The binder covered a patch of thymidylate kinase from Pseudonocardiaceae where helices lie beside strands and their adjoining loops. Much of this surface is charged, with arginines and aspartates set among leucines, valines and alanines. The binder was a helical minibinder of 90 residues. All structures and outcomes described here were computed, and none was measured.

Target sequence: MADDYLTRGLWICVDGVEGVGKSTVARALASGSAAHLATEFSSAPFGRALEGAVRTAPHFIASSEVGQSLVFLGDFYEVYASEVAPLLAGGTTVISDRGYLSKYAYQEVVLTGALGDTAARGLLDAIFGHLPTPDLTLHLVASRNVLRERLVARDGECDDARLAFMAQAHRAALRRLVRAPDLRVTTIDADRSLDVVTAEAVHATTGLDRSTRRS

Starting binder sequence: MSKKDKGNRDYVVEKLDKILEVVPQELQSDIEWLKGYDDEPTIEHLKEFIENAETLMEEILAKFPELKEKAVDPLEELKERVKKWLKEKQ

Here is the predicted structure of the unmutated complex.
Amino acid sequence: MADDYLTRGLWICVDGVEGVGKSTVARALASGSAAHLATEFSSAPFGRALEGAVRTAPHFIASSEVGQSLVFLGDFYEVYASEVAPLLAGGTTVISDRGYLSKYAYQEVVLTGALGDTAARGLLDAIFGHLPTPDLTLHLVASRNVLRERLVARDGECDDARLAFMAQAHRAALRRLVRAPDLRVTTIDADRSLDVVTAEAVHATTGLDRSTRRS
Amino acid sequence: MSKKDKGNRDYVVEKLDKILEVVPQELQSDIEWLKGYDDEPTIEHLKEFIENAETLMEEILAKFPELKEKAVDPLEELKERVKKWLKEKQ
């Protein structure tokens, strides 16, 4: 159709704390719709180095939480600018596995601890204010016990400090959603099987396509 | 777990189960999270409950205002009960 050729692609973000099933849902959405899957880290030398560092040394800038936060935010901006934006402009829908809301929420927790609320929010708003909002955010939410069980199965352990940080990040995401009514969000209960969660994600995405095509 | 701790935990779980009966699917995991105490609730777990409950009440009022009486008001009562519990443990 002519409008497919001339219409920009949709930016869909699959968000939530670790263990909720984001990657499974994002892959299913991308394969089912011929959309591009954008993973967390950029393909630039910087993003490859950051991914390597996270895998082997999660506190690779141990003396500065602000420095680490800025590195993550800089790479997220690189993912958007070099990968997501050109694909959208060319008419390709992009599924981000961990996108806009999750990046904001995680870094808000880190930056608030280092800078206090006002400075952290000011910095994040400045960075995110130069990015468009996603066309749809799929916010996957799971309970504490389900997340613990999934992370133990995946990683062999999950201590209370990790769960506490995830709870802080989840609360930051909720606060962001309350303060940002412009974000189009579908919240999905991810305590259920990934088949059910994926089916709901597909349904929400299909509804977006119909709405976008009519406007 | 002390007798006081068990009584408080049982009360909180019972009330959360009633809230689960009336909230939509989107809120089930967040309410279940509030039930996610380990065998013996710590001071930090009670503080986390209070923070989670406050944030969840804000979300419910914003997105599901019709649930004020059935979910938000009971969550407020639970939050106040847990604040009292926290004071007892300190």

The starting model met the target with its second and third helices. On helix 2, binder Q25 and S29 hydrogen-bonded to target D189, and W33 lay against target S143, R144, L147 and A167. Helix 3 ran past target R171, L174 and V178. Each trial edited the reference, meaning the best design so far, and was compared with it.

Trial 1 made the edit S29P in helix 2, and predicted affinity went sharply up. The serine had hydrogen-bonded to target D189, D191 and the backbone of V141. Proline gave up those bonds and rested against target T187, I188 and D189. Binder W33 also reached target V141, while Q25 lost its contacts and E32 came near the like charges of target D189 and D191. A compact, rigid ring may have suited this spot better than a hydroxyl, which must shed water to form its bonds. S29P was carried forward.

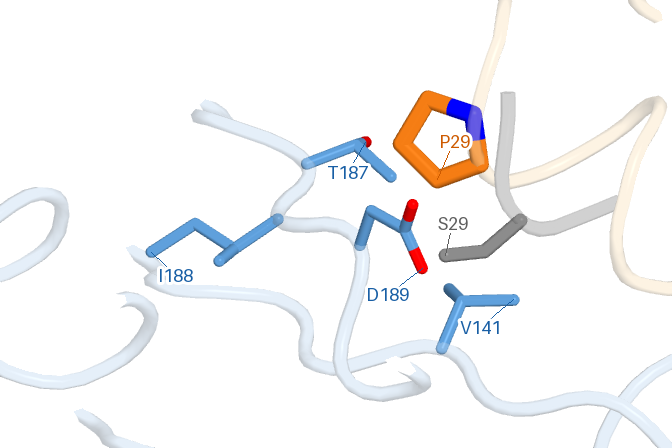
S29P beside target V141, T187, I188 and D189, with the old binder laid onto the new pose, the old side chain gray, the new one orange and target residues blue. Each close-up shows one of several predicted models, with close polar atoms joined by dashes; some don't hold up in repeat predictions, and the text doesn't count them.

The T55I variant of trial 2 was one to drop, predicted to bind far worse. On helix 3, threonine had leaned on target R171 and L174, but with isoleucine the binder could not be placed reliably. Swapping a hydroxyl for a larger hydrocarbon group may have crowded the site, although there were no trustworthy new contacts to confirm it.

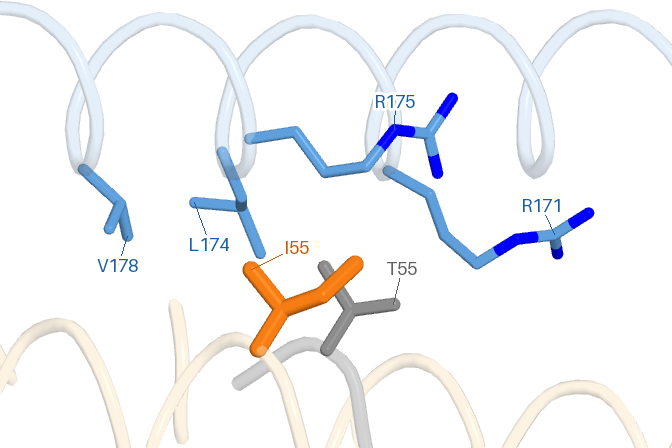
T55I with target R171, L174, R175 and V178.

It was through P29F and G36S that trial 3 modified helix 2, and predicted affinity fell steeply. The proline had sat against target T187, I188 and D189, while the glycine had only grazed target R144 and N145. The variant had no dependable docked arrangement. A phenyl ring might have been too large for the proline's place, but the serine could also have contributed.

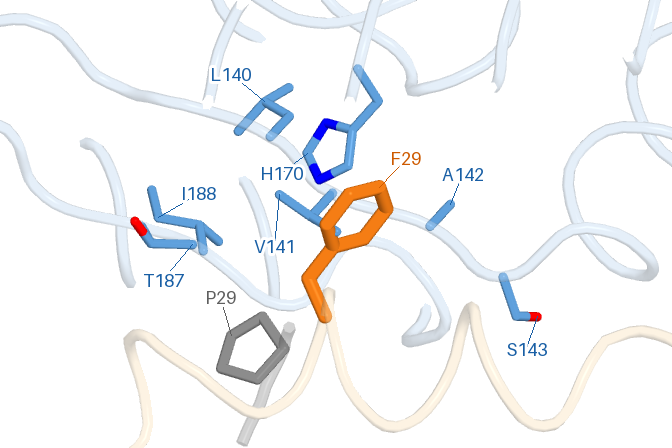
P29F, with the variant laid onto the earlier design's pose, among target residues including V141, S143, H170 and T187.

Trial 4 brought T55Y and E59I, which together greatly hurt predicted binding. These helix 3 positions had shared target L174, with T55 also touching R171 and E59 touching V178. Afterward the model left the binder's position uncertain. Excess bulk at position 55 would agree with trial 2, though the effect of I59 could not be separated.

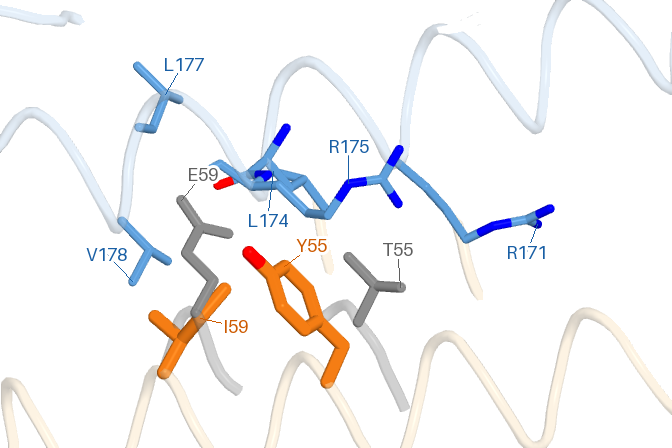
T55Y and E59I with target R171, L174, R175, L177 and V178.

Trial 5 paired N52E with A62V on helix 3, and predicted affinity went far down. Binder N52 had hydrogen-bonded to target R171, and A62 had nestled against target V178. Glutamate near arginine and valine near valine both sound sensible, yet no convincing complex emerged. Matching chemistry also needs suitable geometry, and either edit might have lacked it.

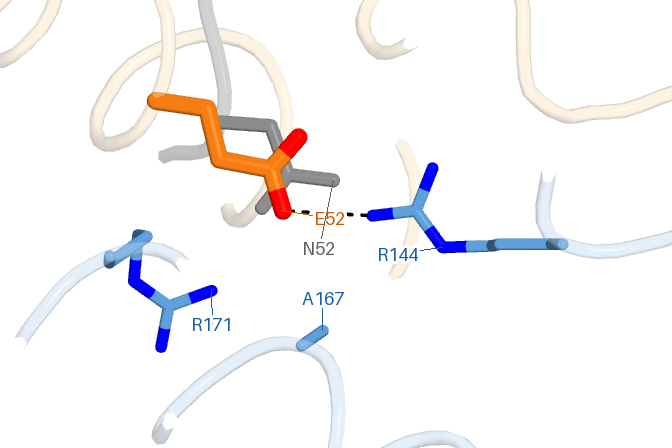
N52E with target R144, A167 and R171.

The K35R and A62R variant of trial 6 was discarded, with much weaker binding expected. K35 on helix 2 had merely brushed target S143 and R144, whereas A62 had sat directly against target V178. The new side chains could not be located with confidence. As in trial 5, a larger residue at position 62 accompanied the loss, hinting at limited room without proving it.

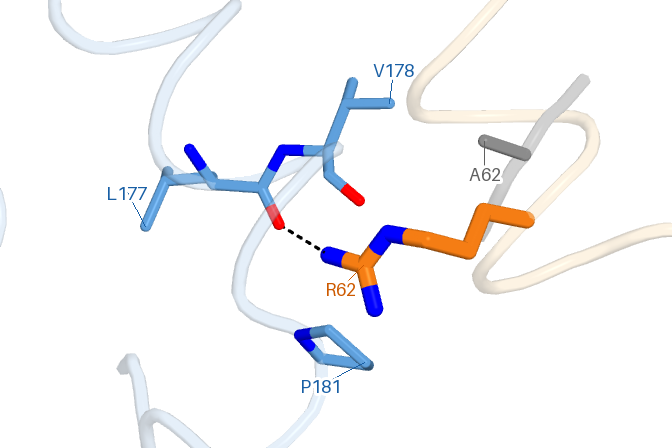
A62R with target L177, V178 and P181.

Through N52S and P74V, trial 7 changed helices 3 and 4, and computed affinity fell a long way. Serine kept the hydrogen bond to target R171, and neither residue at position 74 made lasting contact. Elsewhere, binder P29 traded target T187 and I188 for V141, and D30 gained a hydrogen bond to target H170. These contacts did not explain so large a loss. Replacing the proline might have altered the binder's own fold.

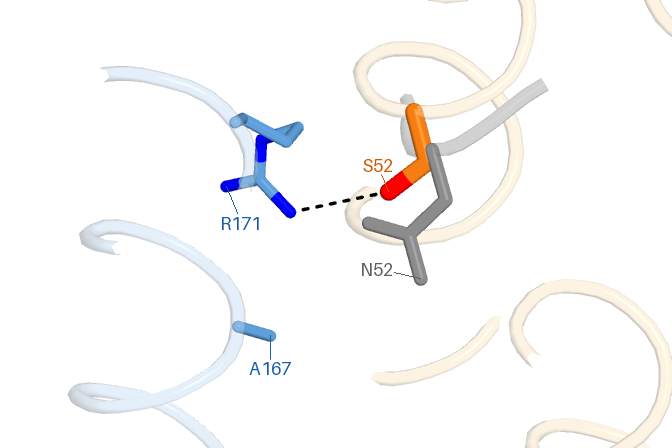
N52S with target A167 and R171.

Trial 8 turned to L56H, which badly hurt predicted binding. This helix 3 leucine had made no persistent contact with the target, yet the histidine variant found no reliable placement. The leucine plausibly supported the binder's core, where a polar ring would fit poorly.

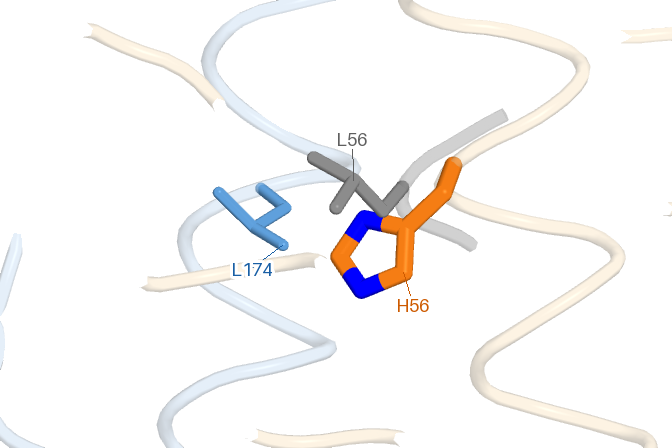
L56H with target L174.

Trial 9 combined D38M and E59Y, and predicted affinity went up. Position 38 on helix 2 had no sustained target contact in either the reference or the variant. On helix 3, tyrosine kept the glutamate's contacts with target L174 and V178 and added L177. Binder Q25 regained target D189 and R192, P29 left T187 and I188, and E32 was no longer close to the like charge of target D189. An aromatic ring probably suited the leucine and valine patch better than a carboxylate, although no variant separated the edits. Both were carried forward with S29P.

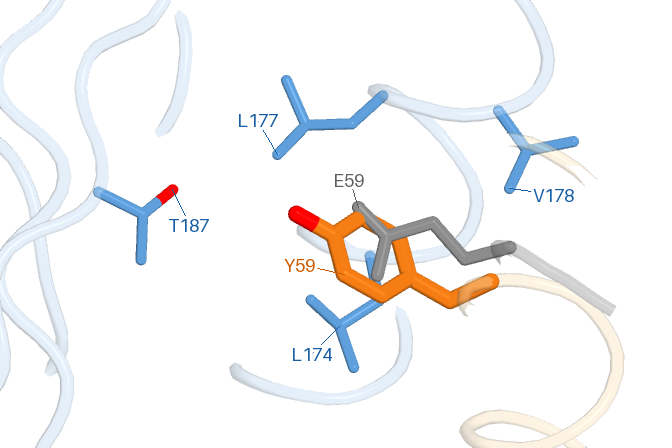
E59Y with target L174, L177, V178 and T187.

The Q25L variant of trial 10 showed no real predicted gain or loss against this new reference and was not kept. Leucine on helix 2 lost the hydrogen bond to target D189 but still lay against D189 and R192. That bond was perhaps worth little, as is common where water competes for the same partners.

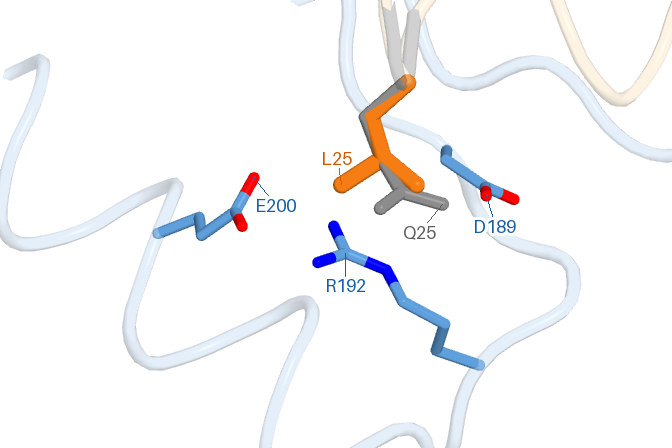
Q25L with target D189, R192 and E200.

It was through E26K and E32D that trial 11 altered helix 2, and predicted affinity held steady, leaving the reference in place. Lysine touched target T187 as glutamate had, suggesting that this contact did not depend on charge. Binder position 32 went from skimming target S143 to sitting near the like charge of D191, with no evident net cost.

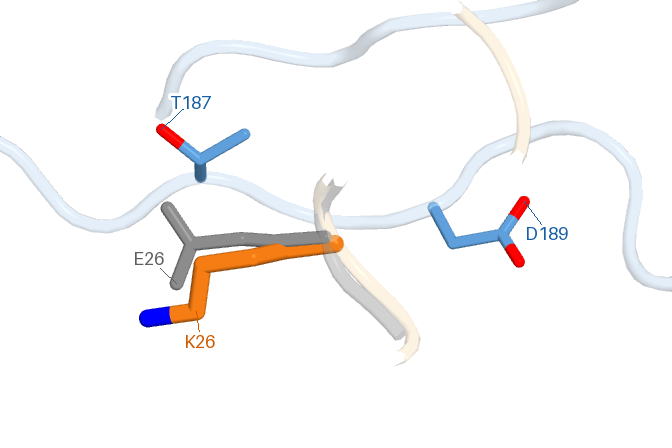
E26K with target T187 and D189.

Next came V12I in trial 12, which left predicted binding about the same and was set aside. Neither side chain on helix 1 engaged the target consistently, and the binder apparently accommodated the extra carbon.

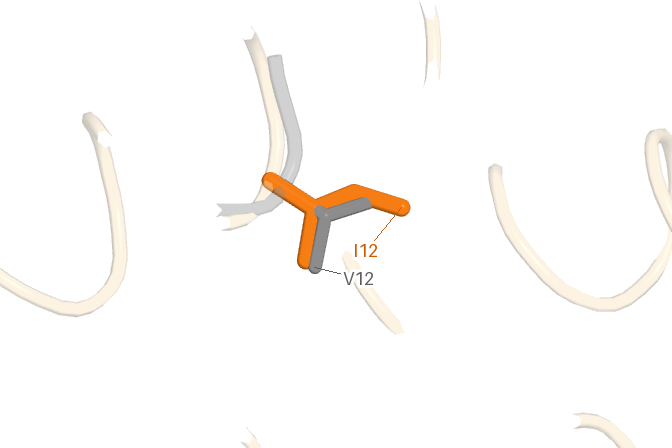
V12I, with no target residue close enough to be drawn.

Trial 13 made the edit E58D, and predicted affinity stayed flat, so the reference stood. Both acids on helix 3 made only glancing contact with target V178, so shortening the side chain presumably removed little of use.

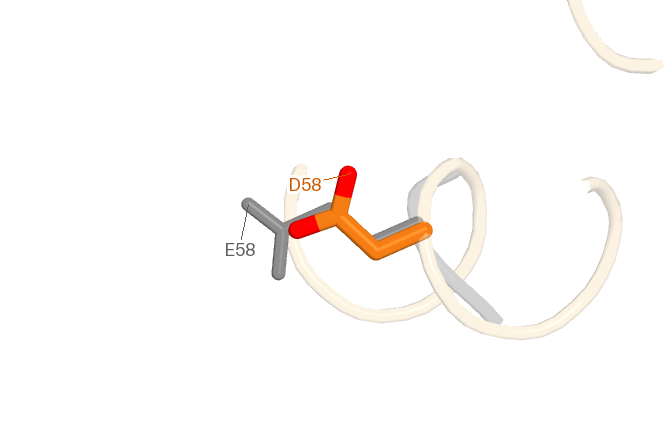
E58D, with no target residue near enough to appear.

The Q25I variant of trial 14 was predicted to bind about as well as the reference and was passed over. Like leucine, isoleucine stayed against target D189 and R192 without the hydrogen bond, and binder P29 lost its contact with target S143. Branching near the backbone seemed acceptable here.

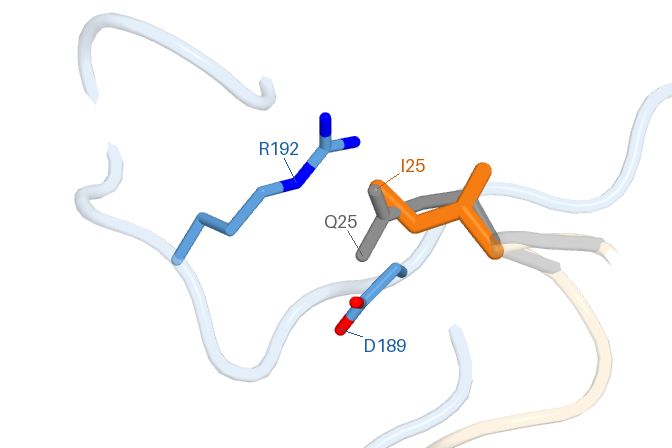
Q25I with target D189 and R192.

Through Q25M and N52S, trial 15 modified both interface helices, and computed affinity held level, so neither edit was retained. Methionine touched target D189 and R192 but lacked the glutamine's hydrogen bond. Serine still bonded to target R171 without lying against it as asparagine had, and binder D30 settled against target H170. This tolerance of N52S pointed toward P74V as the trouble in trial 7, though the backgrounds differed.

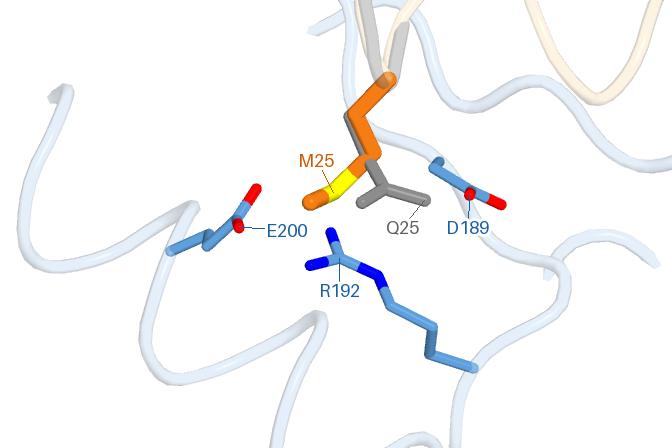
Q25M with target D189, R192 and E200.

Trial 16 concerned T55G, which did not appreciably change predicted binding and was not adopted. Glycine gave up the threonine's contacts with target R171 and L174. Binder E48 also lost its salt bridge to R171, and E51 no longer rested on that arginine. Read alongside trials 2 and 4, this suggested that avoiding bulk at position 55 mattered more than the contacts made there.

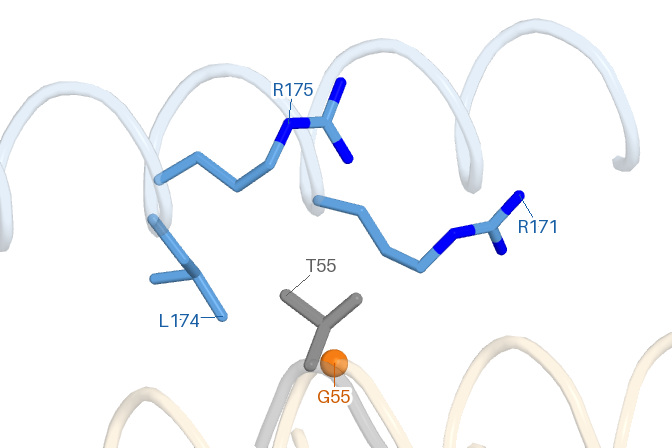
T55G with target R171, L174 and R175.

Trial 17 joined D39N with E58Y, and predicted affinity was flat, leaving the reference unchanged. On helix 2, the aspartate's hydrogen bond to target N145 gave way to a faint contact. On helix 3, tyrosine only grazed target V178, as glutamate had. Unlike its neighbour at 59, position 58 seemed poorly placed to bring a ring onto the nonpolar patch.

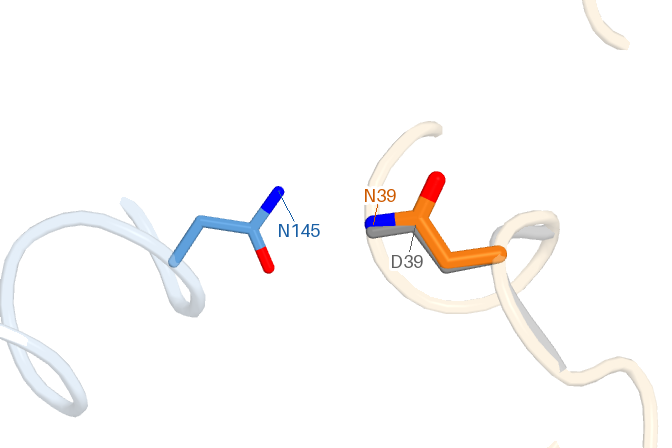
D39N with target N145.

The best design overall was that of trial 9, carrying S29P, D38M and E59Y. Its predicted binding ranked far above that of the start, and its interface was modelled with confidence.

Final binder sequence: MSKKDKGNRDYVVEKLDKILEVVPQELQPDIEWLKGYMDEPTIEHLKEFIENAETLMEYILAKFPELKEKAVDPLEELKERVKKWLKEKQ

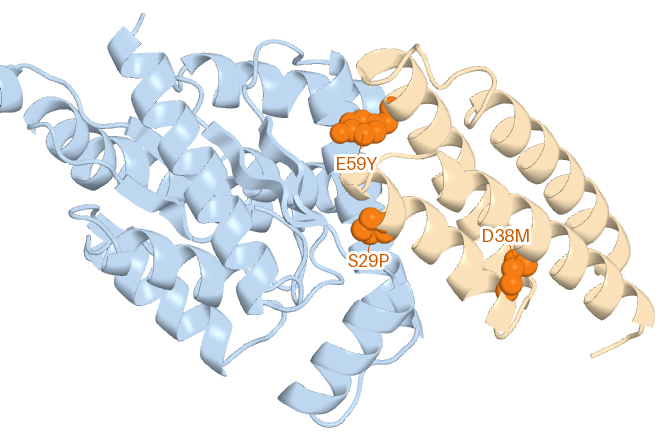
The whole final complex, with the target pale blue, the binder pale orange and the side chains that differ from the start as orange spheres.

For this target, the predictions favor a compact proline at binder position 29, which in the final model lay against target V141, A142, S143, D189 and D191. They also favor tyrosine at 59 across target L174, L177 and V178, with the caution that it arrived together with M38. Between these sites, binder W33 covered target S143, R144, L147, M166 and A167, D30 bonded to target H170, and E48 and E51 formed salt bridges with target R171. That aromatic residue and those acids were never edited, so the case for them rests on modelled contacts alone. A neutral hydrogen-bonding side chain at binder position 52 also appears to suit target R171.

The predictions leave freedom at binder positions 12, 25 and 58, and probably at 26, 32 and 39, within the substitutions tried. They favor keeping position 55 no larger than threonine and retaining leucine at 56. Less certainly, because the evidence came from paired edits, they favor keeping P74 and avoiding a large ring at 29, glutamate at 52 and added bulk at 62.